# Editing a nanobody against an antibiotic biosynthesis monooxygenase

The target was an antibiotic biosynthesis monooxygenase from Actinomycetes.

Target sequence: MTHAGLWTVLEHRVEGDDAQRALIDALAVVHERWLPRFPGYHSTQFLASPDGRRVLSIVRWTSEADLASFEASGDHQAVMADVEAALATVPGLLDANLSRFHPVRQVQALTDPTRP

Starting nanobody, numbered sequentially along the chain: QVQLVESGGGLVQAGGSLRLSCAASGSIGGFTGMGWYRQAPGKQRELVAVIIRGDGIIYADSVEGRSTISSDNAKNTVYLQLSSLKPEDTAVYYCNARRYNYSGDRPLQAYWGQGTQVTVSS

This is the structural model for those sequences.
């Protein structure tokens, strides 16, 4: 059975708080400019670790095929060039690791604590 | 395992020019970004100029119009020409090269030189 969605998780390691903030700001501009245009893009969430040393960029795609279409698109090189330009403004970027996941199960909080 | 060696720094009068060189121990054609950063005393390291794959060039606002970055792939060298130098350009200048490959599990490889001092006297 195929999984419906695909999440990419890109972890960047950075030198400290200033680089962490700069990286999130720079990448967010690129994601806002390009990704909403592509079929199957759902969202990007940027997470900052409390110790100032890591950033997670979690991109949710509705299907693996939609991600593959983005990667094969004629605009993909322009998106990657904008990412490179953004990264150039963050000299404290040390490392990166990319992982892919299928979303399987979610547990949610109660929506209204005043209701049963 | 790529080594980057900067040269061309030194003492210069305000209004003068310098050409910085960064020689790589291997081919530079595979890097997705290569260029120059600088760090003045008490300040954070900042971008000066970078060449991006696909022939993009980015200059920091503080040096735009006064700097030119270029490369010579046959010599595995990247150059930064600085002109109309000001005392605020005084800093250690660092060469940086990066490969960023978004299809791999380890998408970033980055290398830094040891730096070359530029001092601009008034």
């Amino acid at each position: 059975m195929t999984h419906a969605g695909l999440w990419t998780v890109l972890e960047h390691r950075v030198e400290g708080d200033d680089a962490q903030r700069a990286l999130i700001d720079a990448l967010a501009v690129v994601h806002e400019r390009w990704l909403p245009r592509f079929p199957g893009y759902h969202s990007t969430q940027f997470l900052a670790s409390p110790d100032g040393r890591r950033v997670l960029s979690i991109v949710r795609w509705t299907s693996e095929a939609d991600l593959a279409s983005f990667e094969a698109s004629g605009d993909h090189q322009a998106v990657m060039a904008d990412v490179e330009a953004a990264l150039a403004t963050v000299p404290g970027l040390l490392d990166a690791n990319l992982s892919r996941f299928h979303p399987v199960r979610q547990v949610q909080a109660l929506t209204d604590p005043t209701r049963p | 395992q790529v080594q980057l060696v900067e040269s061309g720094g030194g003492l210069v009068q305000a209004g003068g020019s310098l050409r910085l060189s960064c020689a790589a121990s291997g081919s530079i054609g595979g890097f997705t970004g290569m260029g120059w950063y600088r760090q003045a005393p008490g300040k954070q390291r900042e971008l000066v100029a970078v060449i991006i794959r696909g022939d993009g060039i980015i200059y920091a606002d503080s040096v735009e119009g006064r700097s030119t970055i270029s490369s010579d792939n046959a010599k595995n060298t990247v150059y930064l020409q600085l002109s109309s130098l000001k005392p605020e350009d005084t800093a250690v200048y660092y060469c940086n090269a990066r490969r960023y490959n978004y299809s791999g599990d380890r998408p970033l490889q980055a290398y830094w030189g040891q730096g070359t001092q530029v001092t601009v006297s008034s």

All structures were computer models, and every effect on binding was predicted from them rather than measured.

## Trial 1: Gly104→Asn and Leu108→Ser

Both edits lay in the binder's CDR3. Gly104 had grazed target Leu98, while Leu108 had packed against target Leu93 and Asp95.

Predicted affinity fell, and the starting design remained the template. The binder shifted, bringing Ser108 against target Leu98 and Asn104 just within reach of target Arg100. Framework contacts with target Pro91 and a hydrogen bond to target Asp18 disappeared. Removing leucine's hydrophobic bulk may have loosened an anchor, though the asparagine could also have contributed.

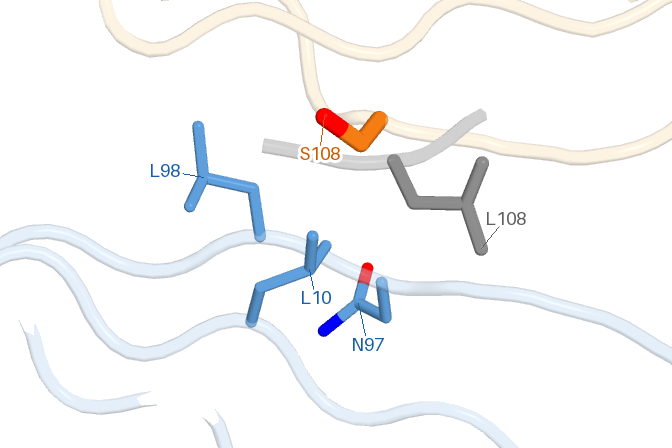
Leu108→Ser near target Leu10, Asn97 and Leu98, with the old binder laid onto the new pose, the old side chain gray, the new one orange and target residues blue. Throughout, dashed lines are the polar contacts of just the one model drawn; the text follows the consensus of the predictions, so the two can differ.

## Trial 2: Arg98→Tyr and Tyr102→Phe

In CDR3, Arg98 had formed a salt bridge with target Glu84 and rested against target Leu87 and Ala88. Tyr102 had leaned on Met80 of the same helix.

Predicted affinity fell sharply, and the pair was discarded. The complex could not be modelled reliably, so no new contacts could explain the result. Losing the arginine's charge was a plausible cause, but the tyrosine's hydroxyl had gone too.

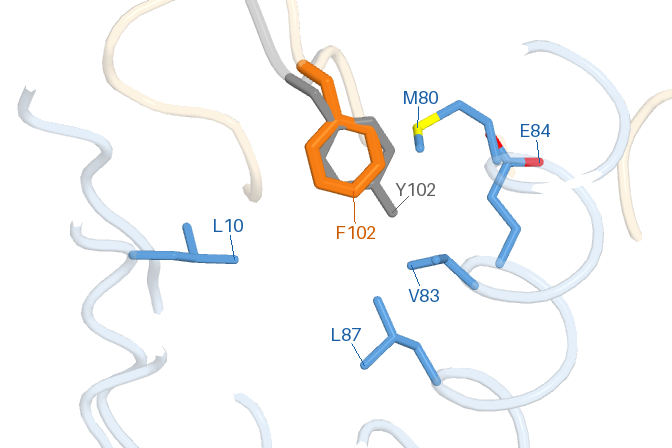
Tyr102→Phe with target Leu10, Met80, Val83, Glu84 and Leu87.

## Trial 3: Gly56→Arg

Gly56, in CDR2, had made no lasting contact with the target.

Predicted affinity rose, and this design became the template. Arg56 formed a salt bridge with target Asp82, while binder Arg53 replaced Arg98 as the partner of target Glu84. The long, positive side chain probably helped by reaching an acidic group that glycine could not engage.

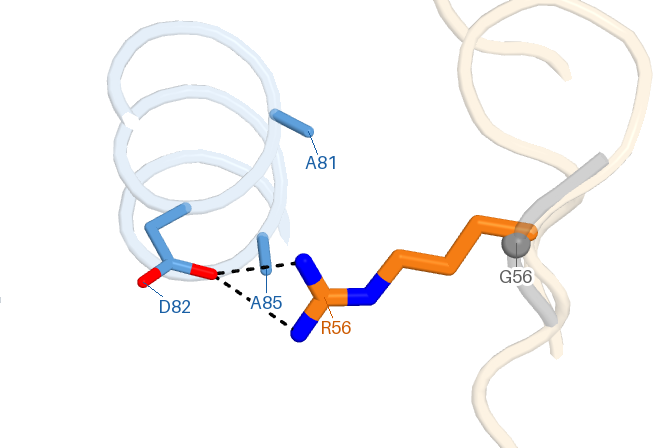
Gly56→Arg with target Ala81, Asp82 and Ala85.

## Trial 4: Asp105→Lys

Asp105, in CDR3, had joined target Leu98 through a hydrogen bond between their backbones.

Predicted affinity held about level, so the template stayed. Lys105 kept the bond, although binder Arg98 lost its packing on target Ala88. Charge reversal was probably tolerated because the contact used only main-chain atoms.

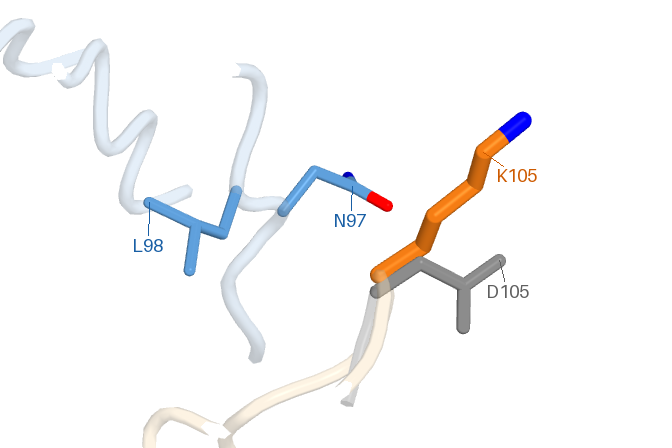
Asp105→Lys with target Asn97 and Leu98.

## Trial 5: Tyr102→Arg and Leu108→Ile

The binder's Tyr102 had rested on target Met80, and its Leu108 on target Leu93 and Asp95.

A large fall in predicted affinity ruled the pair out. Arg102 only brushed target Arg100, while Ile108 packed on target Ala96 and bonded to its backbone. Binder Asp105 lost its backbone bond, and binder Arg106 its salt bridge to target Asp95. Either the missing ring or isoleucine's different branching could have unsettled CDR3.

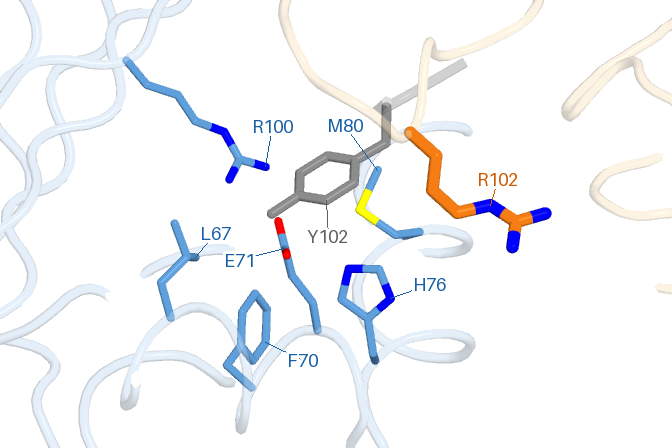
Tyr102→Arg with target Phe70, His76, Met80 and Arg100.

## Trial 6: Gly33→Ile and Pro107→Gly

Gly33, in CDR1, had lain at the edge of contact with target Glu84. Pro107, in CDR3, had packed along target Ala96, Asn97 and Leu98.

The template was kept because predicted affinity fell. Ile33 pressed against target Glu84 and Ala88, while binder Tyr37 and Arg98 lost their packing on that alanine. Gly107 gained a backbone hydrogen bond with target Ala96 but gave up proline's packing. Crowding at the helix or a looser CDR3 might have outweighed the new bond.

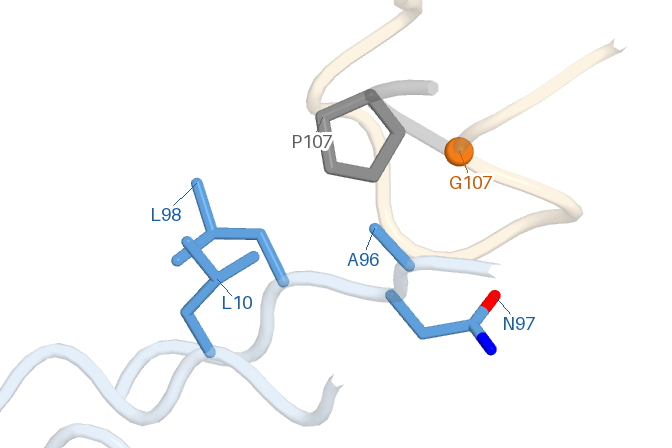
Pro107→Gly with target Leu10, Ala96, Asn97 and Leu98.

## Trial 7: Tyr100→Arg and Tyr102→Arg

The binder's Tyr100 had covered target Met80, Val83, Glu84 and Leu87, with its Tyr102 also touching Met80.

Predicted affinity fell, and neither edit was retained. The binder's new Arg100 formed a salt bridge with target Glu84, but binder Arg53 lost its own, and Arg102 found no stable partner. Extra charge apparently could not replace two rings on a largely nonpolar patch.

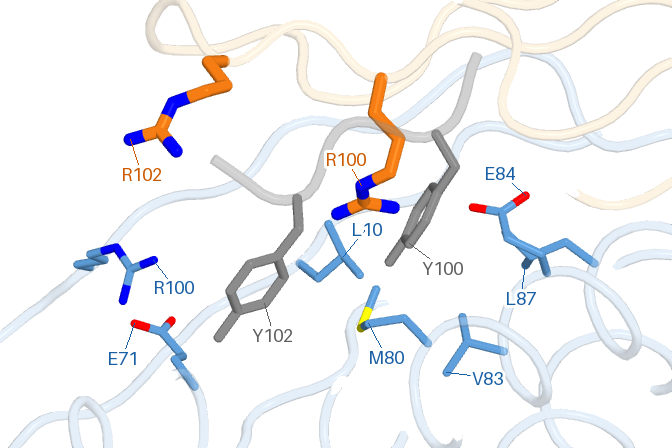
Tyr100→Arg and Tyr102→Arg with target Leu10, Met80, Val83, Glu84 and Leu87.

## Trial 8: Ile58→Met

Ile58, in CDR2, had sat against Ala85 on the target helix.

With this edit predicted affinity rose, and the template now included Met58. The methionine packed on the same alanine, so the contacts did not explain the gain. Its flexible, unbranched chain may simply have fitted better.

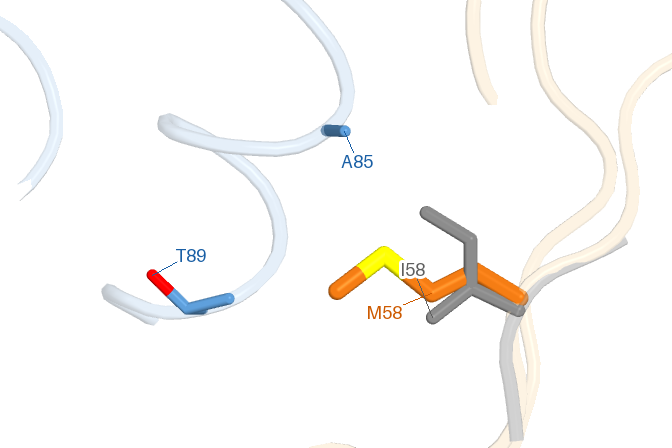
Ile58→Met with target Ala85 and Thr89.

## Trial 9: Asn101→Asp and Ala110→Val

Neither of these CDR3 residues had touched the target consistently.

The pair raised predicted affinity and joined the template. Asp101 still had no steady partner, and Val110 only skimmed target Leu93 and Leu94. A little more hydrophobic surface or a change in loop shape may have helped, but these faint contacts left the cause unclear.

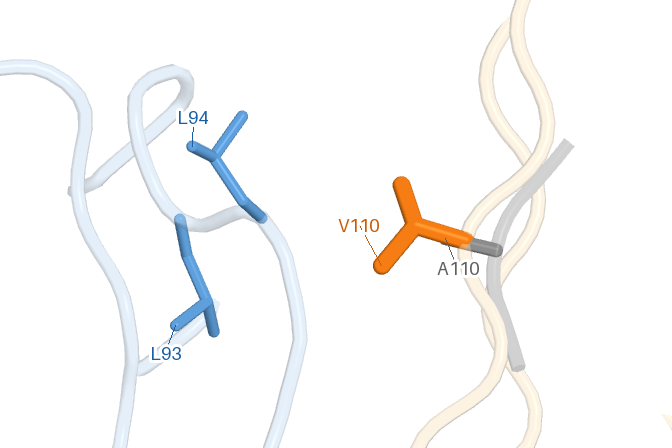
Ala110→Val with target Leu93 and Leu94.

## Trial 10: Gly29→Ser and Asp105→Lys

Gly29, in CDR1, had lacked a steady target contact. Binder Asp105 had still held its backbone bond to target Leu98.

Predicted affinity fell, leaving the template unchanged. Neither new residue engaged the target, and the backbone bond vanished, as did the salt bridge from binder Arg106 to target Asp95. Lys105 alone had been tolerated earlier, so the serine or the updated template may have altered how the loops settled.

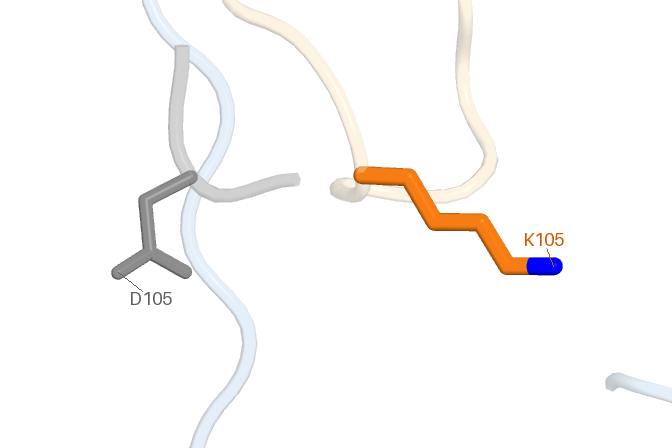
Asp105→Lys with the old binder laid onto the new pose and no target residue close enough to draw.

## Trial 11: Gly33→Gln and Pro107→Val

The binder's Gly33 had just reached target Glu84, and its Pro107 had lain along target Ala96, Asn97 and Leu98.

Predicted affinity rose, and both edits were carried forward. Val107 packed on target Leu10, Ala96 and Leu98 and bonded to the Ala96 backbone. Gln33 lightly touched target Glu84 and Ala88. Binder Arg98 gained hydrogen bonds to the target backbone at Leu87 and Val90, while binder Thr32 let go of target Glu84.

Valine offered a backbone NH, which proline lacks, and a hydrophobic side chain, which glycine lacks. That combination plausibly suited the target strand, although the glutamine's share was never separated.

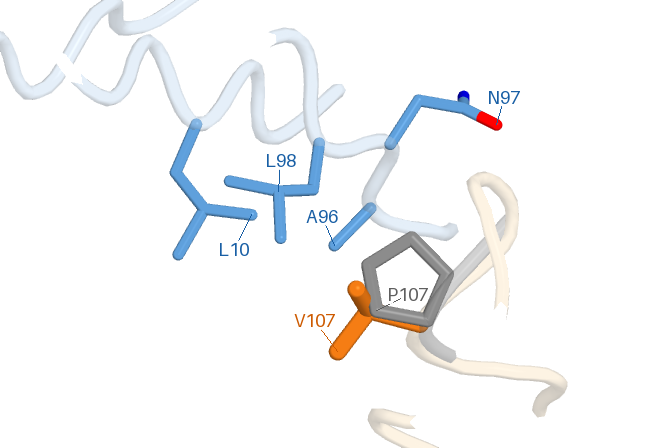
Pro107→Val with target Leu10, Ala96, Asn97 and Leu98.

## Trial 12: Arg98→Glu

Binder Arg98 had been hydrogen-bonded to the backbone of target Leu87 and Val90.

Predicted affinity fell steeply, and the template kept its arginine. Glu98 made no lasting contact, and framework Trp112 came away from target Pro91. Arginine can donate hydrogen bonds to the carbonyls at a helix end, whereas a charged glutamate cannot and was probably repelled there.

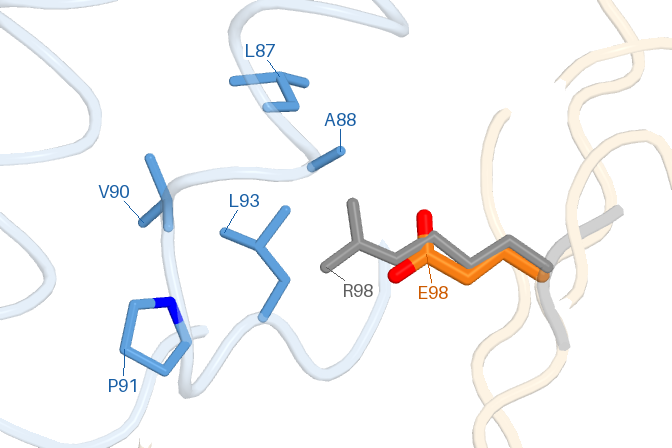
Arg98→Glu with target Leu87, Ala88, Val90, Pro91 and Leu93.

## Trial 13: Tyr102→Lys and Arg106→His

Binder Tyr102 had packed on target Met80 and hydrogen-bonded to target Glu84. Binder Arg106 had by now only grazed target Ala96 and Asn97.

This pair was set aside after predicted affinity fell. Lys102 held neither of the tyrosine's contacts, and His106 remained marginal beside target Asp95, Ala96 and Asn97. Loss of the ring and hydroxyl seemed the likelier cause, though it was not isolated.

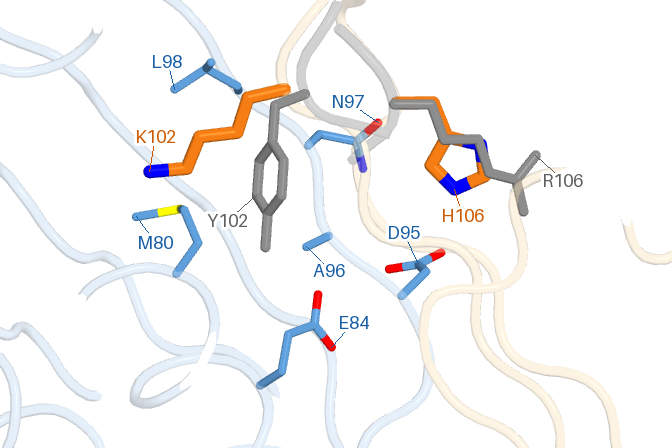
Tyr102→Lys and Arg106→His with target Met80, Glu84, Asp95, Ala96 and Asn97.

## Trial 14: Asp105→Asn

Binder Asp105 had contacted target Leu98 backbone to backbone.

Predicted affinity was essentially unchanged, and the template stood. Asn105 preserved the bond, again suggesting that main-chain placement mattered more here than charge.

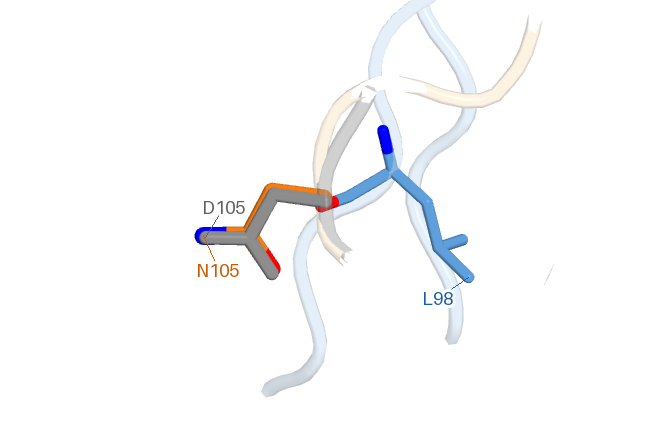
Asp105→Asn with target Leu98.

## Trial 15: Leu108→Lys

Binder Leu108 had nestled against target Leu93, Asp95 and Ala96, with a backbone bond to Ala96.

The edit brought a large fall in predicted affinity and was dropped. Lys108 merely brushed target Leu94 and Asp95, forming no salt bridge. Binder Asp105 lost its backbone bond, and binder Tyr102 left target Met80 and Glu84. Leucine's shape and nonpolar surface probably held much of CDR3 in place.

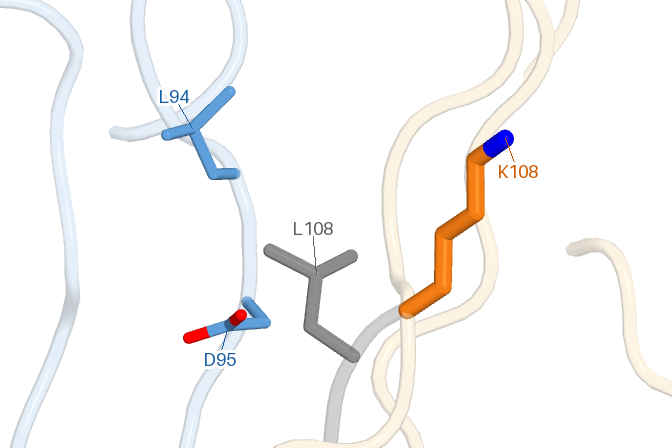
Leu108→Lys with target Leu94 and Asp95, the old binder laid onto the new pose.

## Trial 16: Gln33→Arg and Val50→Trp

Gln33, in CDR1, had lightly touched target Glu84 and Ala88. Val50, in CDR2, had just reached the same alanine.

Predicted affinity fell markedly, and the template was retained. Arg33 formed a salt bridge with target Glu84, and Trp50 packed on target Ala88. These apparently useful contacts did not explain the loss, though the added bulk may have been hard to accommodate.

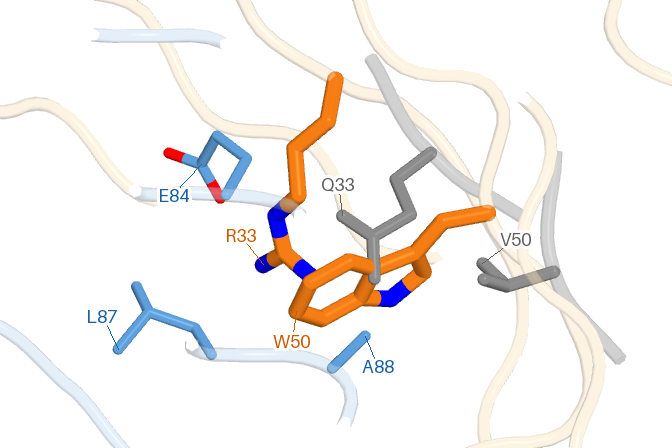
Gln33→Arg and Val50→Trp with target Glu84, Leu87 and Ala88.

## The best design and what the target wants

The best design came from trial 11 and carried Gly33→Gln, Gly56→Arg, Ile58→Met, Asn101→Asp, Pro107→Val and Ala110→Val. Its interface was modelled confidently, and its predicted affinity was far above that of the start.

Final sequence: QVQLVESGGGLVQAGGSLRLSCAASGSIGGFTQMGWYRQAPGKQRELVAVIIRGDRIMYADSVEGRSTISSDNAKNTVYLQLSSLKPEDTAVYYCNARRYDYSGDRVLQVYWGQGTQVTVSS

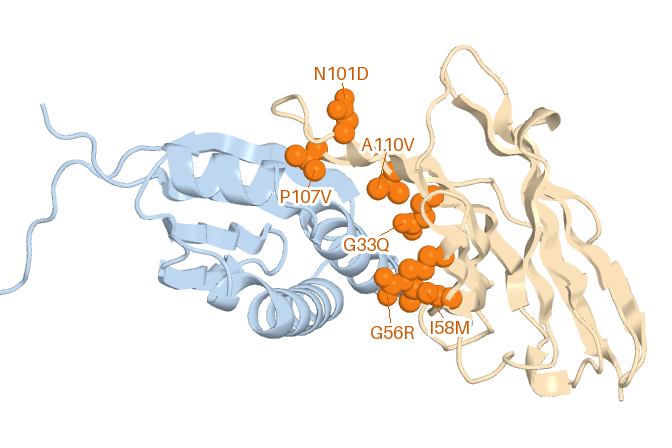
The final complex, with the target pale blue, the binder pale orange and side chains that differ from the start as orange spheres.

Along the target helix, the predictions favored binder Arg56 and Arg53 opposite Asp82 and Glu84, Met58 over Ala85, and tyrosines at binder positions 100 and 102 against Leu87 and Met80. At the helix end they favored a hydrogen-bond donor, binder Arg98. Framework Tyr37, Arg45 and Trp112 covered target Pro91, and framework Gln44 bonded to target Asp18.

Along the target strand, they favored backbone pairing with Ala96 and Leu98, supported by the binder's hydrophobic Val107 and Leu108. Binder position 105 tolerated lysine or asparagine as single edits.

The predictions argued most clearly against glutamate at binder position 98 and lysine at 108. Paired edits also warned against replacing the two tyrosines, or enlarging binder positions 33 and 50 together. Added positive charge was favored where it reached a free acidic partner without sacrificing existing packing.